Nanobody mutations against an archaeal ArnR1-like protein

The target is an ArnR1-like winged helix-turn-helix domain-containing protein from Archaea.

Target sequence: MIFVRARGEDGNESGTSKDEPIRRRSSLEIAADMLEAARKGARKTSIMYRANLSHALLQSYLGVLVGEELLNRSGEPERFHLSEKGSKLLRHLQELKRLERAYNRKLELINELLPPNR

Starting nanobody, numbered sequentially rather than by an antibody scheme: EVQLVESGGGLVQAGGSLRLSCAASGFTGPIPSMTWYRQAPGKEREWVAAISSSGGATYADSVKGRFTISRDNSKNTVYLQMNSLKPEDTAVYYCNVAVLGGNDPPIAYWGQGTQVTVSS

This is the structural model for those sequences.
Amino acid sequence: MIFVRARGEDGNESGTSKDEPIRRRSSLEIAADMLEAARKGARKTSIMYRANLSHALLQSYLGVLVGEELLNRSGEPERFHLSEKGSKLLRHLQELKRLERAYNRKLELINELLPPNR
Amino acid sequence: EVQLVESGGGLVQAGGSLRLSCAASGFTGPIPSMTWYRQAPGKEREWVAAISSSGGATYADSVKGRFTISRDNSKNTVYLQMNSLKPEDTAVYYCNVAVLGGNDPPIAYWGQGTQVTVSS
């Protein structure tokens, strides 16, 4: 296979991108941001701000993460904490992100030596 | 197209019971976790109960021991059995599914709601 299409070539942006538009996050990226925000325990509003979510999207994703036992809710007022399952998922998501970055860097090097469809 | 339809609401006296249903259509496989919310007049929407794809259930403290969530995967339907109802359970009840685990942008699906009214 001479040509390899970049997978997930996207916004590894530092926020100083020249003319590139802001890329929308995938659902996995949103979940990872929420789990990270809750690592040391967090209130709902803290998760919303740190994961950059609308209130509606926050509620839907919290329902899923709590429902799948990735986050535990407790206390009054309520706080959200990573479960053991949630911690495992976060580690996998972080590794997935590192692998995607490594894959894209390799693909860029290949394409520089053997450009696709010139 | 994914659609969620709630049913089973109504008027009931305090101490009574109701069973809500949320039927999902448009999924090509097993539905993921499903969540019940409720919203009373003038109040914010409140998380009530959720059931995972593997059938694990979680509940808000205010409903533990009174409400039971369950699912029937053959019908893509989730149920909320509500027992020992109190006037403060009066609300519109919504079911919700959010798509998680894909590379696509996040998508949430909501039903139109079913009214539950508990009189004293």
């Amino acid at each position: 296979m001479i040509f390899v299409r970049a997978r997930g070539e996207d916004g590894n942006e530092s926020g100083t991108s020249k003319d590139e538009p802001i890329r929308r996050r995938s659902s996995l990226e949103i979940a990872a941001d929420m789990l990270e925000a809750a690592r040391k325990g967090a209130r709902k509003t803290s998760i919303m701000y740190r994961a950059n979510l609308s209130h509606a999207l926050l509620q839907s994703y919290l329902g899923v993460l709590v429902g799948e036992e990735l986050l535990n809710r407790s206390g009054e007022p309520e706080r959200f904490h990573l479960s053991e399952k949630g911690s495992k998922l976060l580690r996998h998501l972080q590794e997935l992100k590192r692998l995607e970055r490594a894959y894209n860097r390799k693909l860029e090097l290949i394409n520089e030596l053997l450009p696709p469809n010139r | 197209e994914v659609q969620l339809v709630e049913s089973g609401g109504g008027l009931v006296q305090a101490g009574g019971s109701l069973r809500l249903s949320c039927a999902a259509s448009g999924f090509t496989g097993p539905i993921p976790s499903m969540t019940w919310y409720r919203q009373a007049p003038g109040k914010e929407r409140e998380w009530v109960a959720a059931i995972s794809s593997s059938g694990g259930a979680t509940y808000a403290d205010s409903v533990k021991g009174r409400f039971t969530i369950s699912r029937d995967n053959s019908k893509n339907t989730v149920y909320l059995q509500m027992n020992s109802l109190k006037p403060e359970d009066t609300a519109v009840y919504y079911c919700n599914v959010a798509v998680l685990g894909g590379n696509d942008p996040p998508i949430a699906y909501w039903g139109q709601g079913t009214q539950v009214t508990v009189s004293s």

All structures and binding effects described here are predicted by computation, not measured.

The first mutant carries Ala98Asn in the nanobody's CDR3, and the modelled interaction gets stronger. Ala98 rests against the target's Ser60, whereas the longer, polar asparagine makes only light contact with Ser60, Gly63 and Val64 along that helix. No new hydrogen bond appears, so the contacts do not readily explain the gain. This mutant becomes the incumbent, the best design so far and the basis for further mutations.

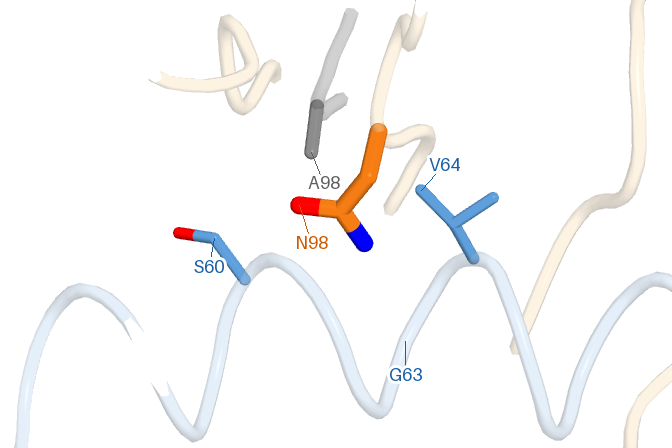
Ala98Asn beside the target's Ser60, Gly63 and Val64, with the old side chain gray, the new one orange and target residues blue. In every panel, a dashed line is a polar contact in that particular model; only those that persist from model to model count as bonds in the text.

Ala108Pro, toward the end of CDR3, strengthens the modelled interaction. Neither residue keeps in contact with the target, but the rest of the loop changes. The binder's Asn98 settles against the target's Ser60, and its Asn103 gains contact with Ser26 and a backbone-to-backbone hydrogen bond with Ser27. Leu100 meanwhile loses its packing against the target's Ser27, Tyr61 and Val64. Proline restricts the backbone, so it may act by changing the shape the loop prefers. The mutation is kept.

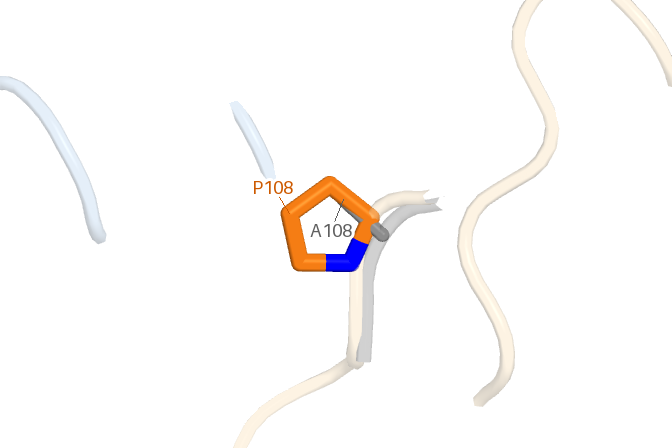
Ala108Pro, with no target residue near enough to be drawn.

With Asp104Ser in CDR3, the modelled interaction becomes much weaker. Asp104 only grazes the target's Ser27 and Tyr61, and the serine is just as loosely placed near Arg25, Ile30 and Tyr61. The whole nanobody shifts, however. Its Ser53 and Ser54 gain hydrogen bonds to the target's Lys85 and Glu69, and Leu100 regains Ser27, while Ser33 loses Gly67 and the framework's Trp47 loses Val66 and Arg73. The cost seems to lie in this repositioning more than in any contact of the aspartate. The incumbent stays.

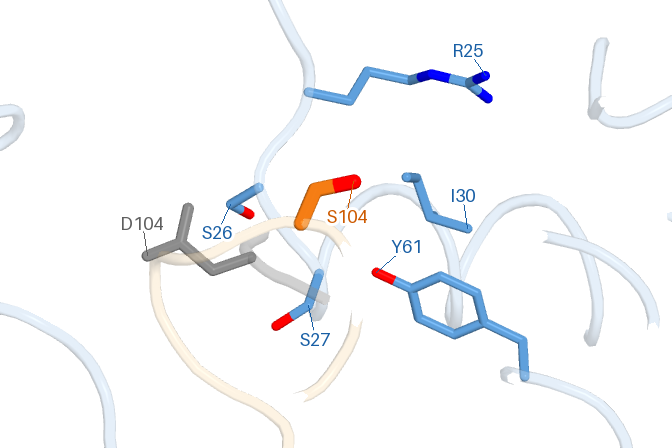
Asp104Ser near the target's Arg25, Ser27, Ile30 and Tyr61, with the old binder laid onto the new pose.

Leu100Phe/Gly101Ala/Pro106Gly, all in CDR3, greatly weakens the modelled interaction, and no reliable binding arrangement is found. In the incumbent, Leu100 brushes the target's Ser27, Gly101 has no lasting contact, and Pro106 lies against Ser60, Tyr61 and Val64. Glycine at 106 removes both a packing surface and a backbone restraint, which is a plausible cause, but this mutant cannot separate the three mutations.

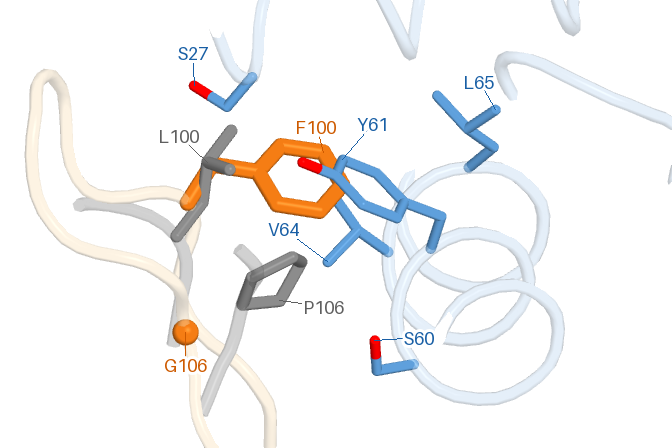
Leu100Phe and Pro106Gly laid onto the earlier pose, near the target's Ser27, Ser60, Tyr61 and Val64.

For Ile51Trp/Pro105Phe/Pro106Phe, the modelled interaction is far weaker than the incumbent's. Position 51 in CDR2 skims the target's Gly67 with either side chain. In CDR3, position 105 keeps the target's Leu57 but trades Tyr61 for Arg24, and position 106 keeps Tyr61 and Val64 but trades Ser60 for Phe3. The nanobody moves and makes some new contacts, while its Gly102 and Asn103 lose their backbone hydrogen bonds to the target's Ser27. The aromatic rings find surfaces to lie on, but perhaps at the expense of a loop shape that the prolines maintain.

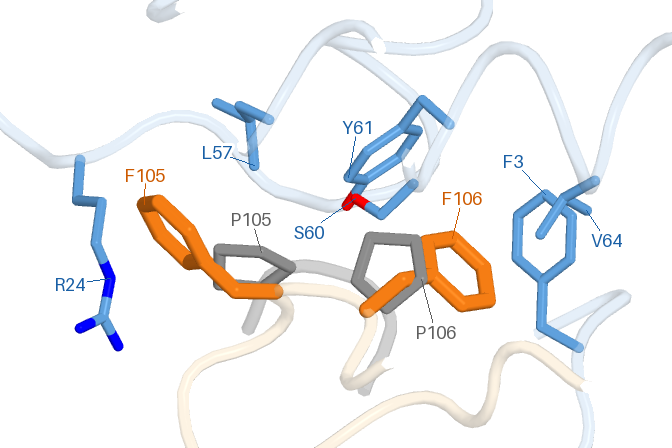
Pro105Phe and Pro106Phe among the target's Phe3, Arg24, Leu57, Ser60, Tyr61 and Val64, with the old binder laid onto the new pose.

Ser52Asn in CDR2 makes the modelled interaction much weaker. Ser52 sits against the target's Glu68, and with asparagine the nanobody has no dependable placement. Both side chains are polar, so the extra bulk of the amide may be the difficulty.

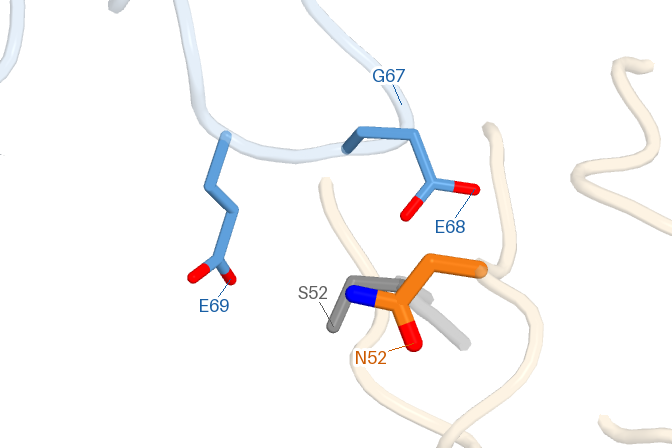
Ser52Asn beside the target's Gly67, Glu68 and Glu69.

The modelled interaction weakens with Asn103Tyr in CDR3. Asn103 contacts the target's Ser26 and pairs its backbone with that of Ser27. Tyrosine lies against Arg25 and Ser26 but drops the pairing, and the binder's Gly101 and Gly102 pick up backbone hydrogen bonds to Ser27. Accommodating the ring appears to rearrange the tip of the loop, and the added contact does not make up for it.

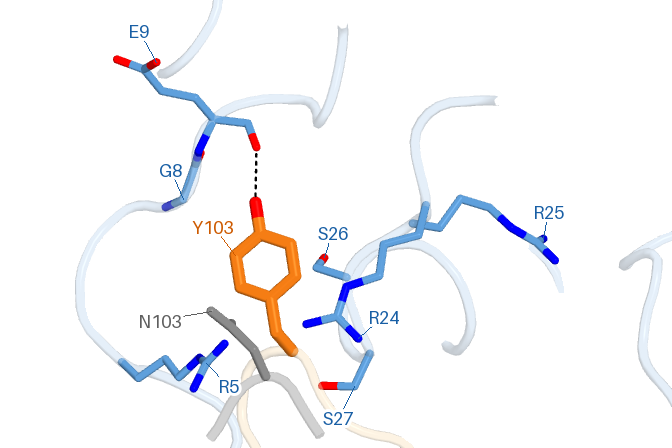
Asn103Tyr with nearby target residues, including Arg24, Arg25, Ser26 and Ser27.

Ser52Thr leaves the modelled interaction far weaker. The serine's contact with the target's Glu68 gives way to a complex that cannot be predicted with confidence. Threonine keeps the hydroxyl and adds only a methyl group, so together with the asparagine result this suggests very little spare room at position 52.

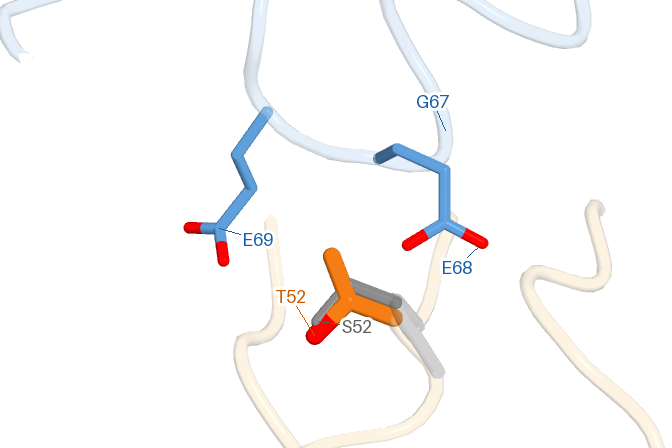
Ser52Thr laid onto the earlier pose, next to the target's Gly67, Glu68 and Glu69.

When CDR2 carries Gly56Glu, the modelled interaction weakens sharply. Gly56 is in marginal contact with the target's Glu69, and the mutant yields no trustworthy pose. A carboxylate here could be repelled by Glu69, or the loop may need a backbone conformation that only glycine adopts easily.

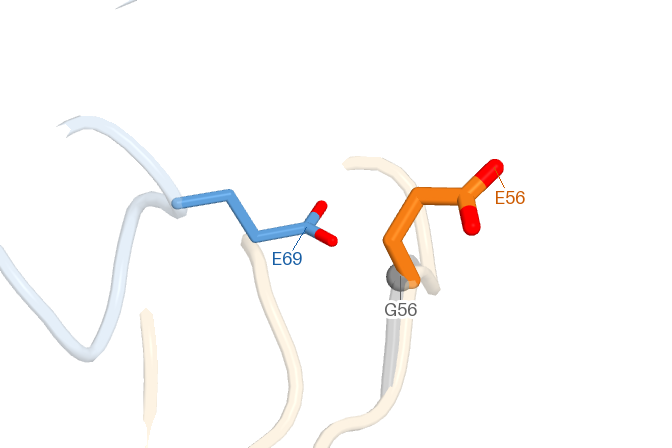
Gly56Glu laid onto the earlier pose, near the target's Glu69.

Thr58Tyr, also in CDR2, brings a large drop in the strength of the modelled interaction. Thr58 just reaches the target's Glu69, and with tyrosine the binder's position becomes uncertain. The ring may be too large for this edge of the site, so a light contact need not mean there is space to fill.

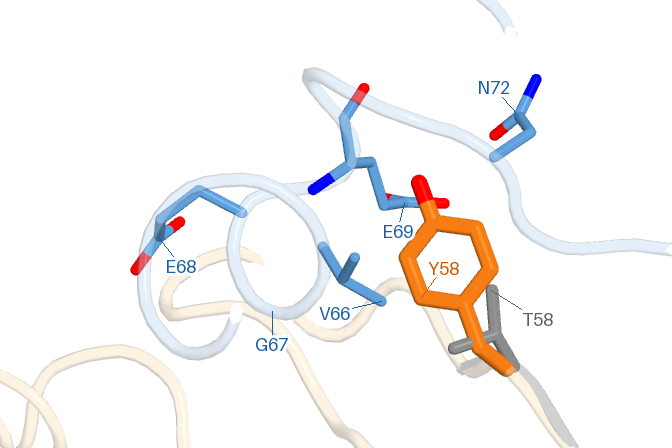
Thr58Tyr laid onto the earlier pose, near the target's Val66, Gly67, Glu68, Glu69 and Asn72.

Ser33Val/Leu100Thr/Pro106Ser gives a much weaker modelled interaction, with no credible docking arrangement. In the incumbent, Ser33 of CDR1 fits against the target's Gly67 and Glu68 and hydrogen-bonds to Glu68 through its backbone. Branched valine could crowd that fit. Threonine makes the lightly engaged position 100 more polar, and serine removes the proline ring from the target's Ser60, Tyr61 and Val64. Any of these could contribute.

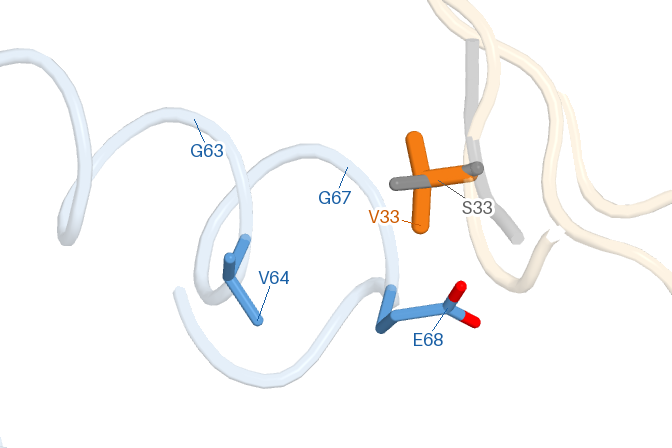
Ser33Val laid onto the earlier pose, facing the target's Gly63, Val64, Gly67 and Glu68.

With Ile51Asn/Asn98Ser/Pro106His, the modelled interaction is greatly weakened and the pose is left unresolved. Ile51 has little contact with the target's Gly67, but making it polar could disturb the nanobody's own packing. The other mutations alter Asn98 and Pro106, which both lie against the helix carrying the target's Ser60. Every mutant that replaces Pro106 has fared badly, though always with other mutations present.

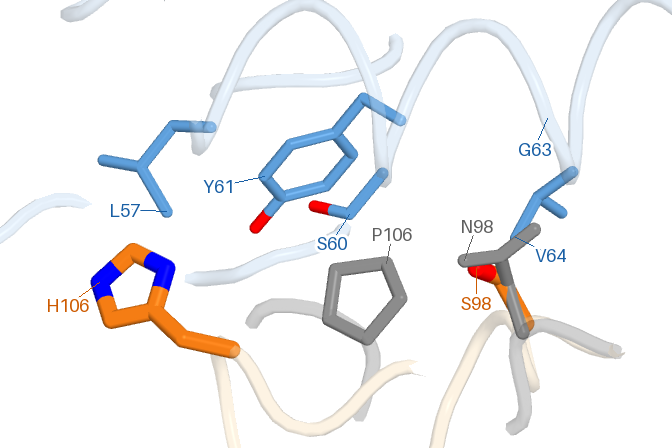
Asn98Ser and Pro106His laid onto the earlier pose, along the target's Leu57, Ser60, Tyr61, Gly63 and Val64.

Leu100Phe on its own makes the modelled interaction stronger. Where leucine only brushes the target's Ser27, phenylalanine nestles against Ser27, Leu28, Tyr61 and Val64. A broad nonpolar ring suits this largely hydrophobic patch, and it probably bridges the two helices better than leucine can. The loop adjusts: the binder's Asp104 now makes a backbone hydrogen bond to the target's Ser27, while Gly102 and Asn103 give up theirs and Asn103 leaves Ser26. This mutant becomes the incumbent. The earlier loss with Leu100Phe/Gly101Ala/Pro106Gly therefore points to one or both of the accompanying mutations.

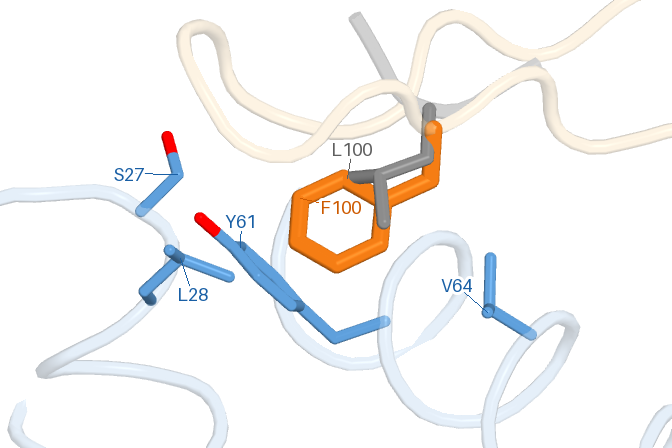
Leu100Phe against the target's Ser27, Leu28, Tyr61 and Val64.

Asp104Ser, now alongside Phe100, leaves the modelled interaction about as strong as before. Aspartate and serine both hydrogen-bond to the target's Ser27 through the backbone, which needs no particular side chain. The same mutation was costly with Leu100, so the phenylalanine may anchor the loop well enough to tolerate it. The incumbent retains Asp104.

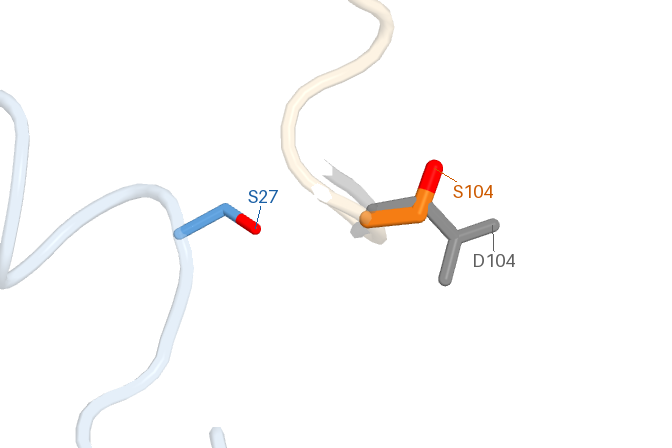
Asp104Ser beside the target's Ser27.

Asn98Ser/Asn103Arg/Asp104Ser weakens the modelled interaction severely, and no convincing complex emerges. In the incumbent, Asn98 lies against the target's Ser60, Asn103 grazes Ser27, and the Asp104 backbone bonds to Ser27. Since Asp104Ser alone is tolerated here, suspicion falls on the other mutations or on the combination. Serine may cover less of the helix at 98, and arginine at 103 puts a long, positive side chain near the target's arginine-rich stretch before Ser26.

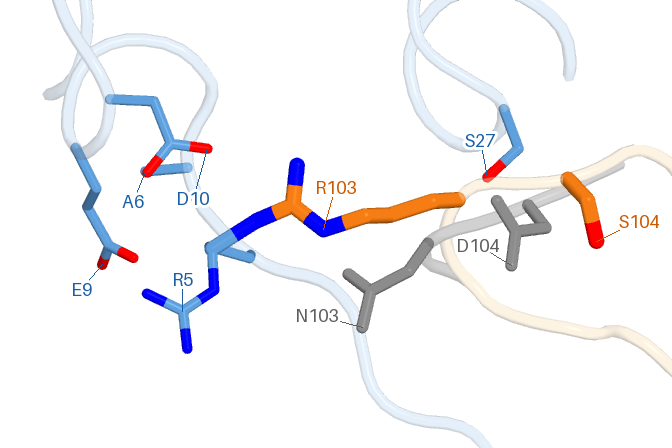
Asn103Arg and Asp104Ser near the target's Arg5, Ala6, Glu9, Asp10 and Ser27.

The modelled interaction grows stronger with Ser33Ala/Ser54Glu/Ile107Thr. Ala33 preserves the serine's fit against the target's Gly67 and Glu68, along with the backbone hydrogen bond to Glu68, so the hydroxyl seems dispensable. In CDR2, Ser54 has no lasting contact, whereas the longer, negative Glu54 forms a salt bridge with the target's Lys85. Position 107 in CDR3 has no steady contact before or after. The salt bridge is the most visible explanation, but no mutant isolates it. All three mutations pass into the new incumbent.

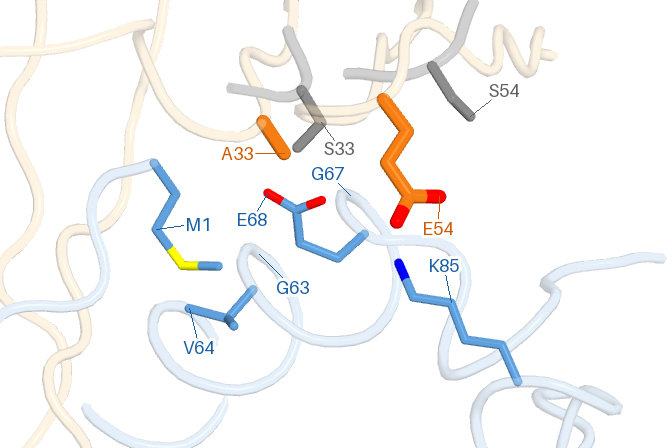
Ser33Ala and Ser54Glu with nearby target residues, including Val64, Gly67, Glu68 and Lys85.

On this incumbent, Asp104Ser makes no appreciable difference to the modelled interaction. The backbone hydrogen bond to the target's Ser27 persists, and another forms to Glu9, in a target loop, without a clear benefit. Asp104 stays.

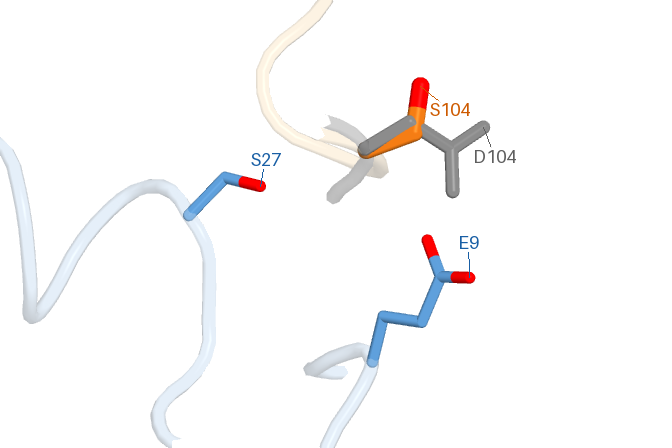
Asp104Ser with the target's Glu9 and Ser27.

The best design overall is Ser33Ala/Ser54Glu/Ala98Asn/Leu100Phe/Ile107Thr/Ala108Pro. Its modelled interaction is far stronger than that of the starting nanobody, and its interface is predicted with confidence.

Final sequence: EVQLVESGGGLVQAGGSLRLSCAASGFTGPIPAMTWYRQAPGKEREWVAAISSEGGATYADSVKGRFTISRDNSKNTVYLQMNSLKPEDTAVYYCNVNVFGGNDPPTPYWGQGTQVTVSS

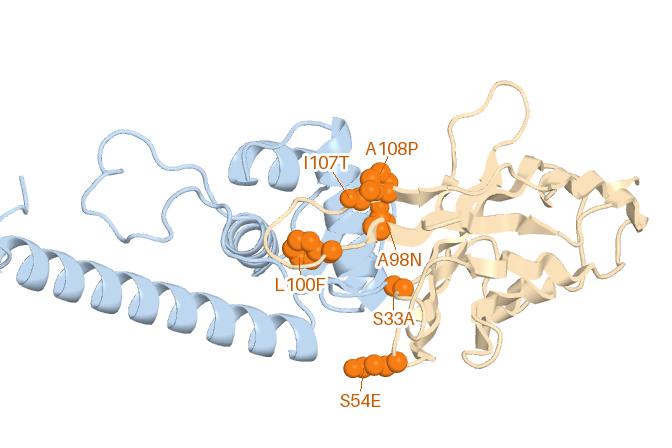
The whole final complex, with the target pale blue, the binder pale orange and side chains that differ from the start as orange spheres.

Against this target, the predictions favor a CDR3 that covers the helical surface around Tyr61 and Val64. That means an aromatic ring at binder position 100, where phenylalanine also reaches the target's Ser27 and Leu28, and asparagine at 98 against Ser60. Pro105 and Pro106 are best retained against the target's Tyr61, although neither is tested alone. Proline is also favored at 108, apparently for loop shape. Position 104 bonds to the target's Ser27 through its backbone and accepts aspartate or serine once Phe100 is present.

Around the target's Gly67 and Glu68, the predictions favor small side chains: alanine or serine at binder position 33, serine at 52, and the unchanged Ser53, which hydrogen-bonds to Glu68. The best design also has glutamate at 54 paired with the target's Lys85, and the framework's Trp47 against Arg73. The predictions disfavor enlarging Ser52 even slightly, putting glutamate at 56 or tyrosine at 58 beside the target's Glu69, placing tyrosine at 103, and combinations that remove Pro106.